A histidine in a loop is the most distinctive feature of the site described here, which lies on a DUF6292 domain-containing protein from Actinomycetes. Beside it runs a strand of mostly nonpolar residues, and around that strand sit two arginines and a glutamate, so a binder here meets grease and charge side by side.

Target sequence: MYTDPTNRIAAGLGNYVETVARCLGEEALTTDYEANEDLAIAIIMVASRLPTITDRPLLLSWDEVNGWALRIQINDNGETIALSYLGGDVLPEAGDVRQFLEDAALGNHPGSISPPGFRHPNDQDNLERRLSHFG

The binder was a helical miniprotein of 73 residues.

Starting binder sequence: SLTISEIIDIIIEILIYILENGDDAEFIEIFKNMSKDDRELFIEILKSFVKNVDSKELEKMFNEFIEKIEKII

The two are predicted to dock like this:
């Protein structure tokens, strides 16, 4: 029986994102993720704020092309701007994601403004295999 | 001169203000008062932020601001 790779990516992504959220602890307010034939994405709303803009929610986003990014919500419709990308690896250790957020919340500027472009969407590479290790 | 961190904070505030109020006149004056080097860096960083905006309507609005300030440089 052939197993749909999209189903394995979705389960693995959920496990990975929950691992990151667990590492964040009380910082992680909500966690959402979605993986299908067109996309693999996740969002974690976080409690921390930028020290200079305390009235706007922050969130961490993940996608299969650029990995983790810190974003700020800019309106009541939920639209966001990417402030920086963690870089380095599309699936970094959860502790690296936590440190990225902590540095930003201190007013530092961790990561890069430029999206890293790790891969194309739905590339046939080792992402599915790496994600399967989280389940 | 401004640090990169200070420029980023200013850009975020400007983008939010324009979105909420539909008015950029006050920030055009702030931009005019920056040094030439700060203005060039500001535009470079601002363009990078706008490329990653989720909405075509927002992208258009912010690009219109960029067009106004590029005429100053």
């Amino acid at each position: 029986m052939y197993t749909d790779p999209t189903n394995r990516i979705a389960a693995g992504l959920g496990n990975y994102v929950e691992t990151v959220a667990r590492c964040l602890g009380e910082e992680a307010l909500t966690t959402d993720y979605e993986a299908n034939e067109d996309l693999a994405i996740a969002i974690i709303m976080v409690a921390s704020r930028l020290p200079t803009i305390t009235d706007r929610p922050l969130l961490l986003s993940w996608d299969e092309v650029n990995g983790w990014a810190l974003r700020i919500q800019i309106n009541d419709n939920g639209e966001t701007i990417a402030l920086s990308y963690l870089g380095g690896d599309v699936l970094p250790e959860a502790g690296d994601v936590r440190q990225f957020l902590e540095d930003a919340a201190l007013g530092n500027h961790p990561g890069s403004i430029s999206p890293p472009g790790f891969r194309h969407p739905n590339d046939q590479d080792n992402l599915e295999r790496r994600l399967s290790h989280f389940g | 001169s401004l640090t990169i961190s200070e420029i980023i904070d200013i850009i975020i505030e400007i983008l939010i203000y324009i979105l909420e109020n539909g008015d950029d006149a006050e920030f055009i004056e702030i931009f005019k008062n920056m040094s030439k080097d700060d203005r060039e860096l500001f535009i470079e960083i601002l363009k990078s932020f706008v490329k990653n905006v989720d909405s075509k309507e927002l992208e258009k609005m912010f690009n219109e601001f960029i067009e106004k300030i590029e005429k100053i440089i």

In the starting design, helix 1 of the binder crossed the site. Its Ser5 and Ile8 lay against target His109, Ile12 against target Ile53 and Leu83, and Ile16 against target Ile53, Arg56 and Ile74, while Glu20 formed a salt bridge with target Arg56. Helix 3 set Phe49 on the target strand Ile81-Ala82-Leu83. In the loop that followed, Asp54 paired with target Arg71 and hydrogen-bonded to target Thr80. Structures and binding effects alike were estimates from a structure prediction model, presumably reasonable ones, and none was measured.

The first mutant was D9T + S48F + F49V. Binder Asp9 had made slight contact with target Thr52 and His109, Ser48 had only grazed target Ile113, and Phe49 had covered target Ile81, Ala82 and Leu83. The mutant was predicted to leave binding about unchanged, so the starting design remained the best design so far. Phe48 now rested on target Ile113 and Thr9 on target Thr52, but Val49 kept only light contact with the strand, and the salt bridge from Asp54 to target Arg71 was gone. The smaller valine probably gave up what the larger Phe48 gained.

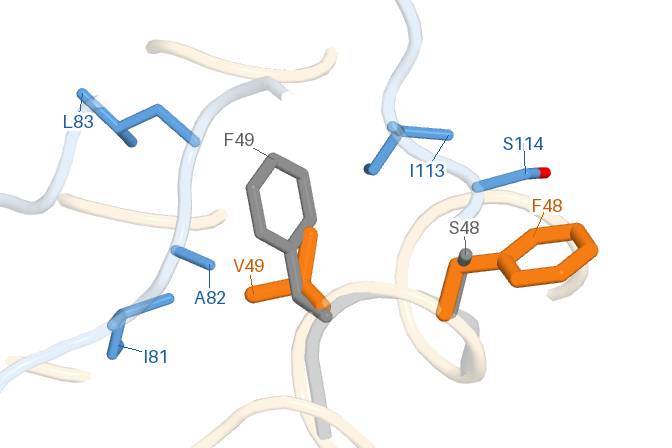
Close-up of F49V and S48F near target Ile81, Ala82, Leu83 and Ile113, with the old side chains in gray, the new ones in orange and the target's residues in blue. Throughout, dashed lines are the polar contacts of just the one model drawn; the text follows the consensus of the predictions, so the two can differ.

The second mutant, I8L + L15F + E20D + F49I, altered three nonpolar positions and one acid. Ile8 had touched target His109, Leu15 target Ile81, Glu20 had held target Arg56, and Phe49 had covered the strand. In silico it performed on a par with the best design so far, which was kept. Leu8 still met His109 and Phe15 reached both Ile74 and Ile81 of the target, whereas Asp20 lost its salt bridge and Ile49 was left with faint contact to Ala82. As before, shrinking residue 49 appeared to cost contact that a larger side chain elsewhere offset.

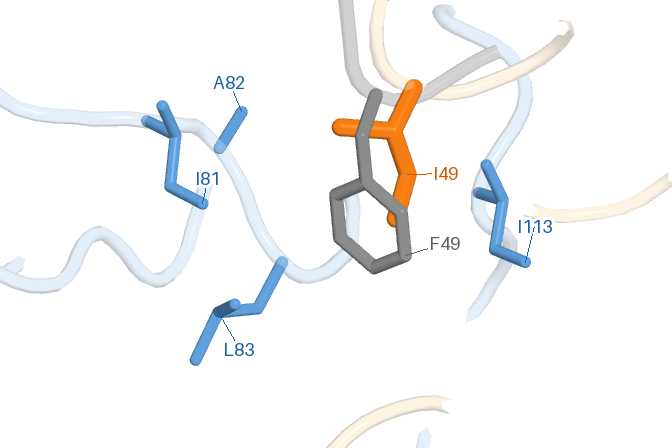
Close-up of F49I near target Ile81, Ala82, Leu83 and Ile113.

Next came S5L + L58Q. Ser5 had sat against target His109, and Leu58, in helix 4, against target Glu79. This mutant was predicted to strengthen binding and became the best design so far. Leu5 kept the contact with His109, while the side chain of Gln58 hydrogen-bonded to Glu79 and to the backbone of Thr80. A polar side chain probably suits the charged Glu79 better than leucine does, though the two substitutions were not separated.

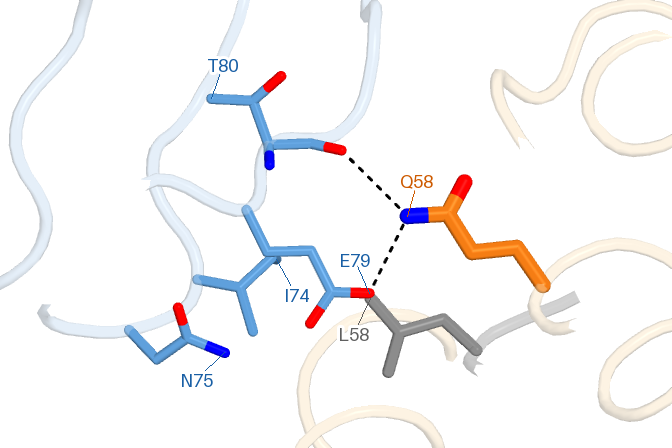
Close-up of L58Q near target Ile74, Asn75, Glu79 and Thr80.

The mutant D9Q + E13D + L15F returned to helix 1. Asp9 now hydrogen-bonded to target His109 and lay on Thr52, Glu13 rested on target Ile53, and Leu15 had slight contact with Ile81. Binding was predicted to be greatly diminished, and the substitutions were dropped. The model could not place the mutant with confidence, so no new contacts can be read. Loss of the negative charge beside His109 may have contributed, but the shortened acid at 13 and the bulkier residue at 15 were changed as well.

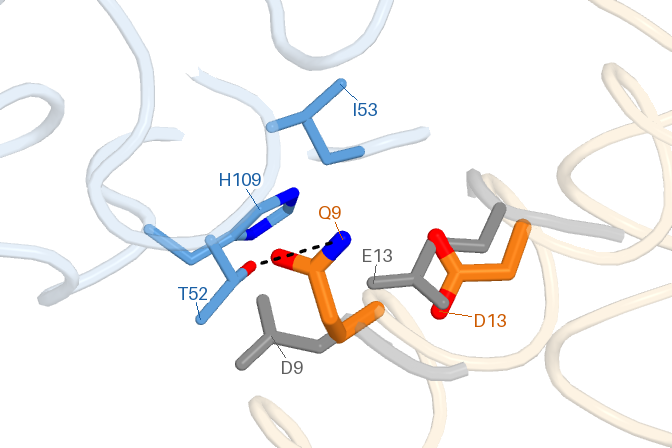
Close-up of D9Q and E13D near target Thr52, Ile53 and His109.

In E13L + K51Y + V53A + D54S, Glu13 had leaned on target Ile53 and Asp54 had bridged to target Arg71, while Lys51 and Val53 had no steady contact with the target. The mutant outperformed the best design so far in silico and replaced it. Leu13 stayed on Ile53, Tyr51 now covered target Pro115, and the Ser54 side chain hydrogen-bonded to the backbone of Thr80. Ala53 still touched nothing steadily. Leucine is the more natural partner for an isoleucine than glutamate is, which may explain part of the gain; evidently the salt bridge to Arg71 could be given up in this combination.

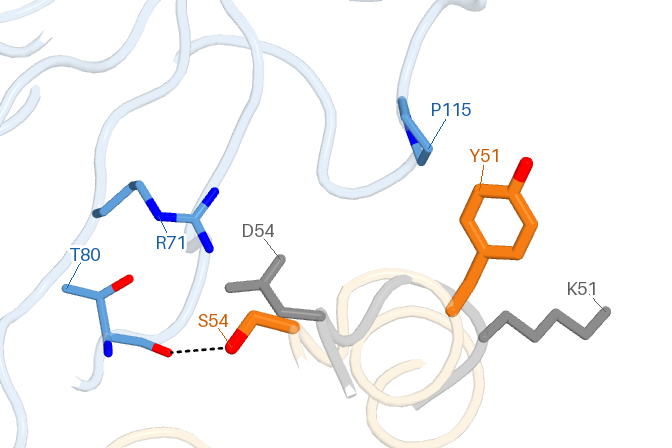
Close-up of D54S and K51Y near target Arg71, Thr80 and Pro115.

The mutant I12E + L19I + Y51F + N52Q followed. Ile12 had packed on target Ile53 and Leu83, Leu19 on Ile74 and Ile81, and Tyr51 on Pro115; Asn52 had rested on Ala82 and hydrogen-bonded through its side chain to the backbone of Ile113. The mutant was predicted to weaken binding severely, and the best design so far was retained. No reliable placement emerged. A charged glutamate between two nonpolar target residues is the likeliest single cause, although the other three substitutions cannot be cleared.

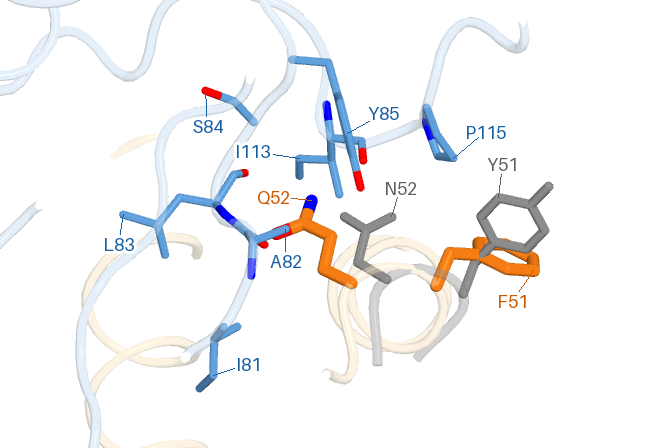
Close-up of N52Q and Y51F, with the mutant laid onto the earlier design's pose, near target Ala82, Tyr85, Ile113 and Pro115.

I8K + L19D + F49L exchanged three nonpolar residues, two of them for charged ones. Ile8 had touched target His109, Leu19 had covered Ile74 and Ile81, and Phe49 had lain on Leu83 and Ile113. The mutant was predicted to boost binding and was carried forward as the best design so far. Lys8 hydrogen-bonded to His109 and to the backbone of Leu83 while lying along Leu83, His109 and Ile113. Asp19 hydrogen-bonded to Asn75, despite standing near the like charge of Glu79, and Leu49 packed on Ile81 and Leu83. Gln58 lost its hydrogen bonds, so the gain presumably came from the new polar contacts in helix 1, the better fit of Leu49, or both.

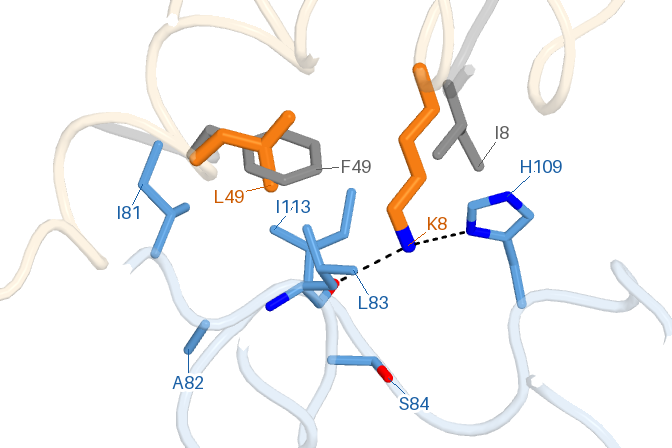
Close-up of I8K and F49L near target Ile81, Leu83, His109 and Ile113.

The mutant D9R + L13M + N52Q touched three contact positions. Asp9 had hydrogen-bonded to target Thr52 and His109, Leu13 had packed on Ile53, and Asn52 had bonded to the backbone of Ala82 and Ile113 while lying on Ala82 and Tyr85. In silico it underperformed by a wide margin, leaving the best design so far in place. Again the model gave no trustworthy pose. Reversing the charge at residue 9 offers one plausible reason, and the longer side chain at 52 another.

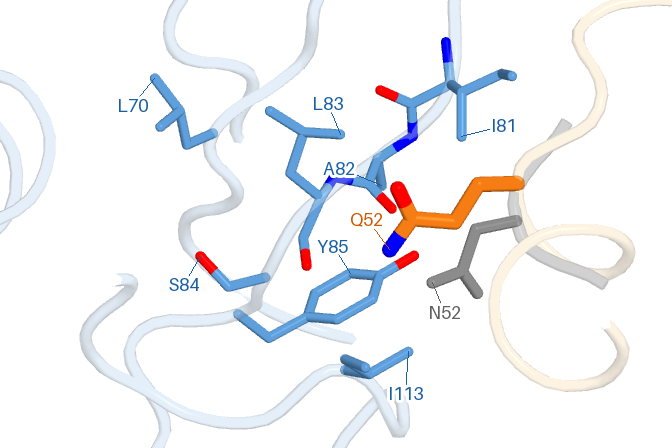
Close-up of N52Q, with the mutant laid onto the earlier design's pose, near target Ala82, Leu83, Tyr85 and Ile113.

L5S + D19P + L49K came next. Leu5 had sat on target His109, Asp19 had lain on Ile74 and bonded to Asn75, and Leu49 had covered Ile81 and Leu83. Predicted binding was sharply diminished, and none of the three was kept. With no dependable placement, the cause stays open, but proline tends to break helices and Asp19 lies within one.

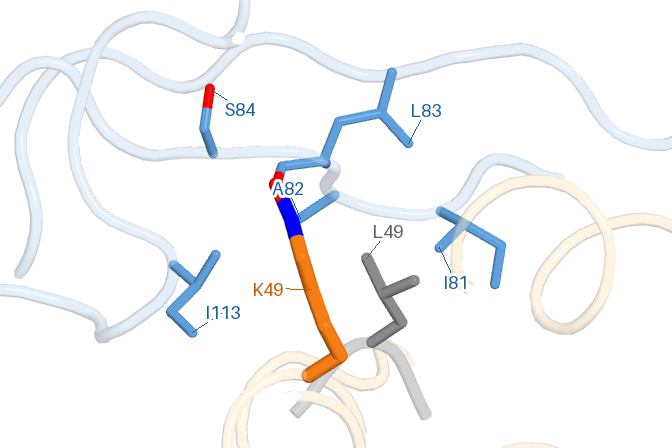
Close-up of L49K near target Ile81, Ala82, Leu83 and Ile113.

The mutant E20D + K56R was conservative, with charge preserved at both positions. Glu20 had held target Arg56 in a salt bridge, and Lys56, in helix 4, had no steady contact with the target. Predicted binding was essentially unchanged, so the best design so far was not replaced. Asp20 maintained the salt bridge and Arg56 of the binder still touched nothing steadily, which fits the preserved charge.

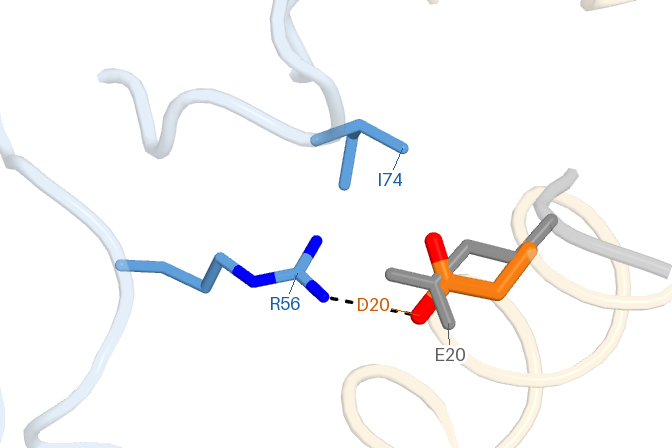
Close-up of E20D near target Arg56 and Ile74.

In K8F + L49M, Lys8 had bonded to target His109 and the backbone of Leu83, and Leu49 had packed on Ile81 and Leu83. The mutant was predicted to weaken binding and was set aside. Phe8 kept contact with His109 and Ile113 but could not replace the lysine's hydrogen bonds, and Met49 met the strand only lightly. Either loss may explain the result.

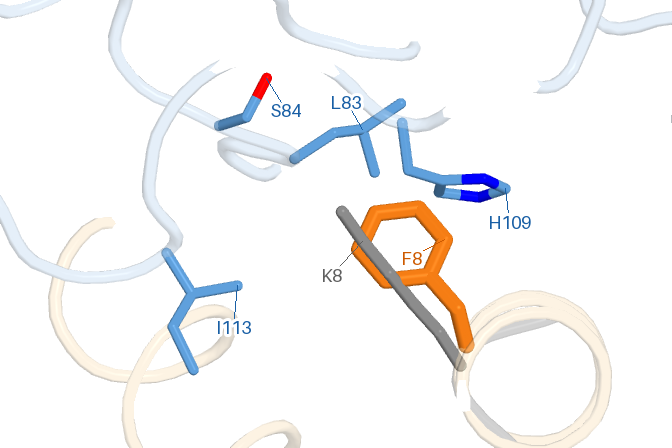
Close-up of K8F near target Leu83, His109 and Ile113.

The mutant I16M + A53R + S54G + Q58N combined a helix 1 substitution with three around the loop. Ile16 had packed on target Arg56 and Ile74, Ala53 had brushed Thr80 and Ile81, Ser54 had bonded to Thr80 through both backbone and side chain, and Gln58 had lain on Glu79. It was predicted to diminish binding greatly, and the best design so far stood. No confident arrangement was found. Glycine has no side chain with which to bond to Thr80, one possible cause among four.

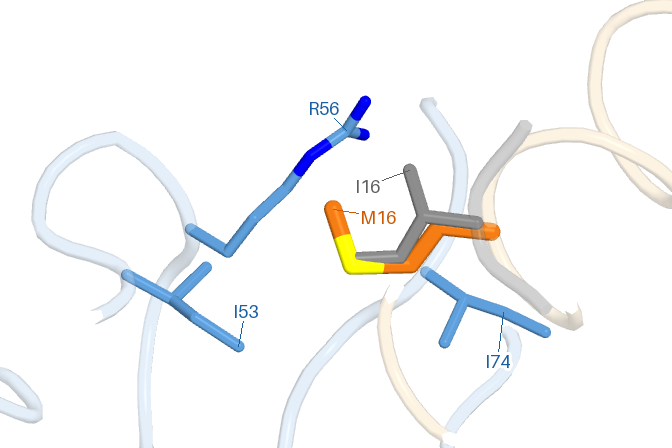
Close-up of I16M near target Ile53, Arg56 and Ile74.

D19Q + E20D + L49M + S54A followed. Asp19 had bonded to target Asn75, Glu20 had paired with Arg56, Leu49 had covered Ile81 and Leu83, and Ser54 had bonded to Thr80. This mutant, too, underperformed heavily in silico and was not adopted. Its placement was unreliable. Since E20D had been neutral beside K56R, suspicion falls more on the other three, among which alanine lacks the serine hydroxyl.

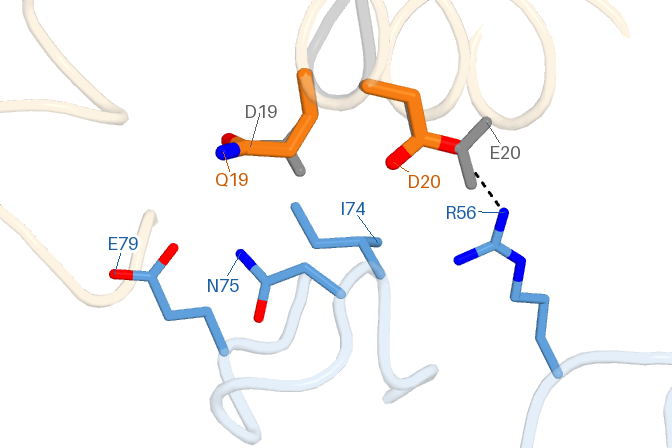
Close-up of D19Q and E20D near target Arg56, Ile74, Asn75 and Glu79.

The mutant L2Y + L5N + E20D + K47R had two substitutions, at 2 and 47, where the old residues made no steady contact with the target. Leu5 had rested on target His109 and Glu20 had bridged to Arg56. Binding was predicted to be strengthened, and the mutant became the best design so far. Asn5 still touched His109, Asp20 kept its salt bridge, and Tyr2 and Arg47 remained without steady contacts. Leu49 also reached Ile113 and Gln58 regained its hydrogen bond to Glu79, while Lys8 lost its hydrogen bonds. A polar asparagine may suit the histidine better than leucine did, but the contacts do not settle which substitution mattered.

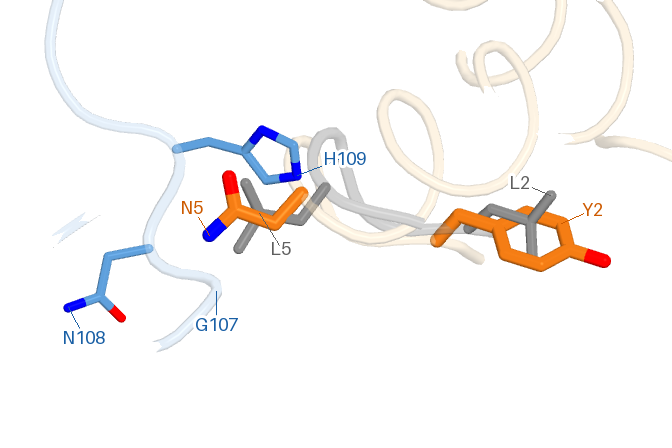
Close-up of L5N and L2Y near target Gly107, Asn108 and His109.

N5D + D20E + S54D shuffled polar side chains. Asn5 had touched target His109, Asp20 had paired with Arg56, and Ser54 had bonded to Thr80. The mutant was predicted to weaken binding severely, and the best design so far was kept. Yet Asp5 still met His109, Glu20 still held Arg56, and Asp54 added a salt bridge to Arg71 while bonding to Thr80. Lys8 left His109, Asp9 lost its bond to Thr52, and Leu49 left Leu83; these losses hardly account for so large a drop.

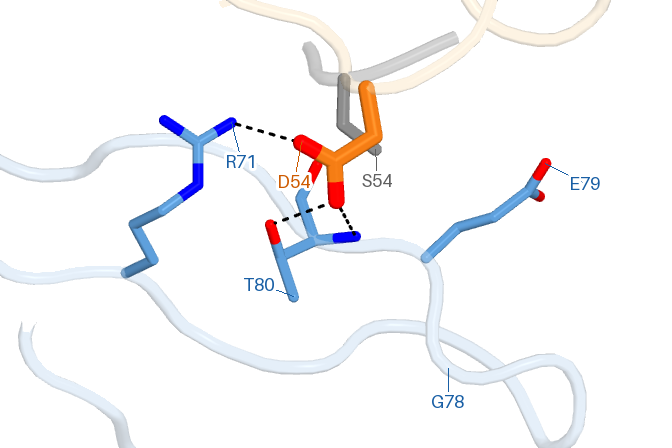
Close-up of S54D near target Arg71, Glu79 and Thr80.

Last came V50T + E57R, at two positions where neither old residue had steady contact with the target. Binding was predicted to fall dramatically, and the substitutions were rejected. Thr50 gained no contact; Arg57 formed a salt bridge with target Glu79, but Gln58 lost its hydrogen bond to the same residue. That exchange does not explain the size of the decline.

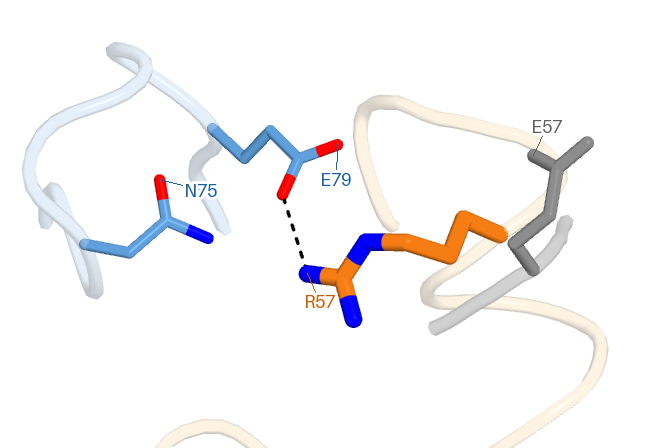
Close-up of E57R near target Asn75 and Glu79.

The best design overall was therefore the mutant carrying L2Y + L5N + E20D + K47R on top of the earlier accepted substitutions, and it was predicted to bind far better than the starting design.

Final binder sequence: SYTINEIKDIIILILIYIDDNGDDAEFIEIFKNMSKDDRELFIEILRSLVYNASSKEQEKMFNEFIEKIEKII

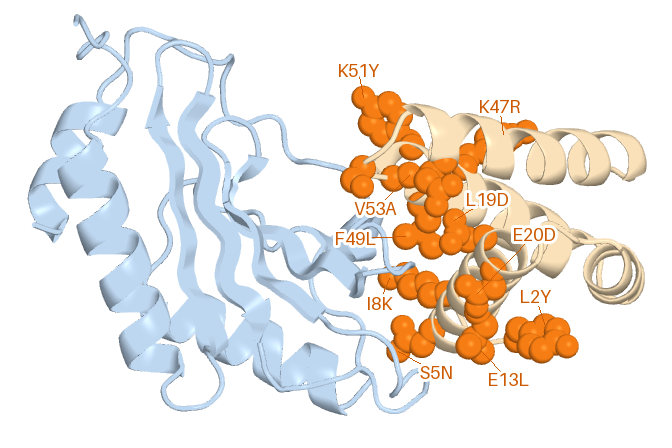
The whole final complex, with the target in pale blue, the binder in pale orange and the side chains that differ from the start as orange spheres.

Taken together, the predictions favored a binder that matches this target's mixed surface. Nonpolar side chains belonged at 12 and 13, facing target Ile53, and at 49, against Ile81 and Leu83. At 49, leucine appeared in the improved designs, whereas valine and isoleucine brought no gain and mutants with lysine or methionine did worse. Near His109, polar residues fared well: aspartate at 9, lysine at 8 and asparagine at 5, although leucine at 5 had also featured in a gain. An acid at 20 answered Arg56, with aspartate and glutamate nearly interchangeable there. Asparagine at 52 and serine at 54 bonded to the target's backbone, and every mutant that replaced either after those bonds had formed declined. Glutamine at 58 suited Glu79, and aspartate at 19 reached Asn75. The predictions advised against a charge facing Ile53 and Leu83, proline within helix 1, and trust in an added salt bridge to Arg71 or Glu79 as a sure gain. Most of these substitutions were tested in company, so each preference is a lead to be tested singly, not a settled rule.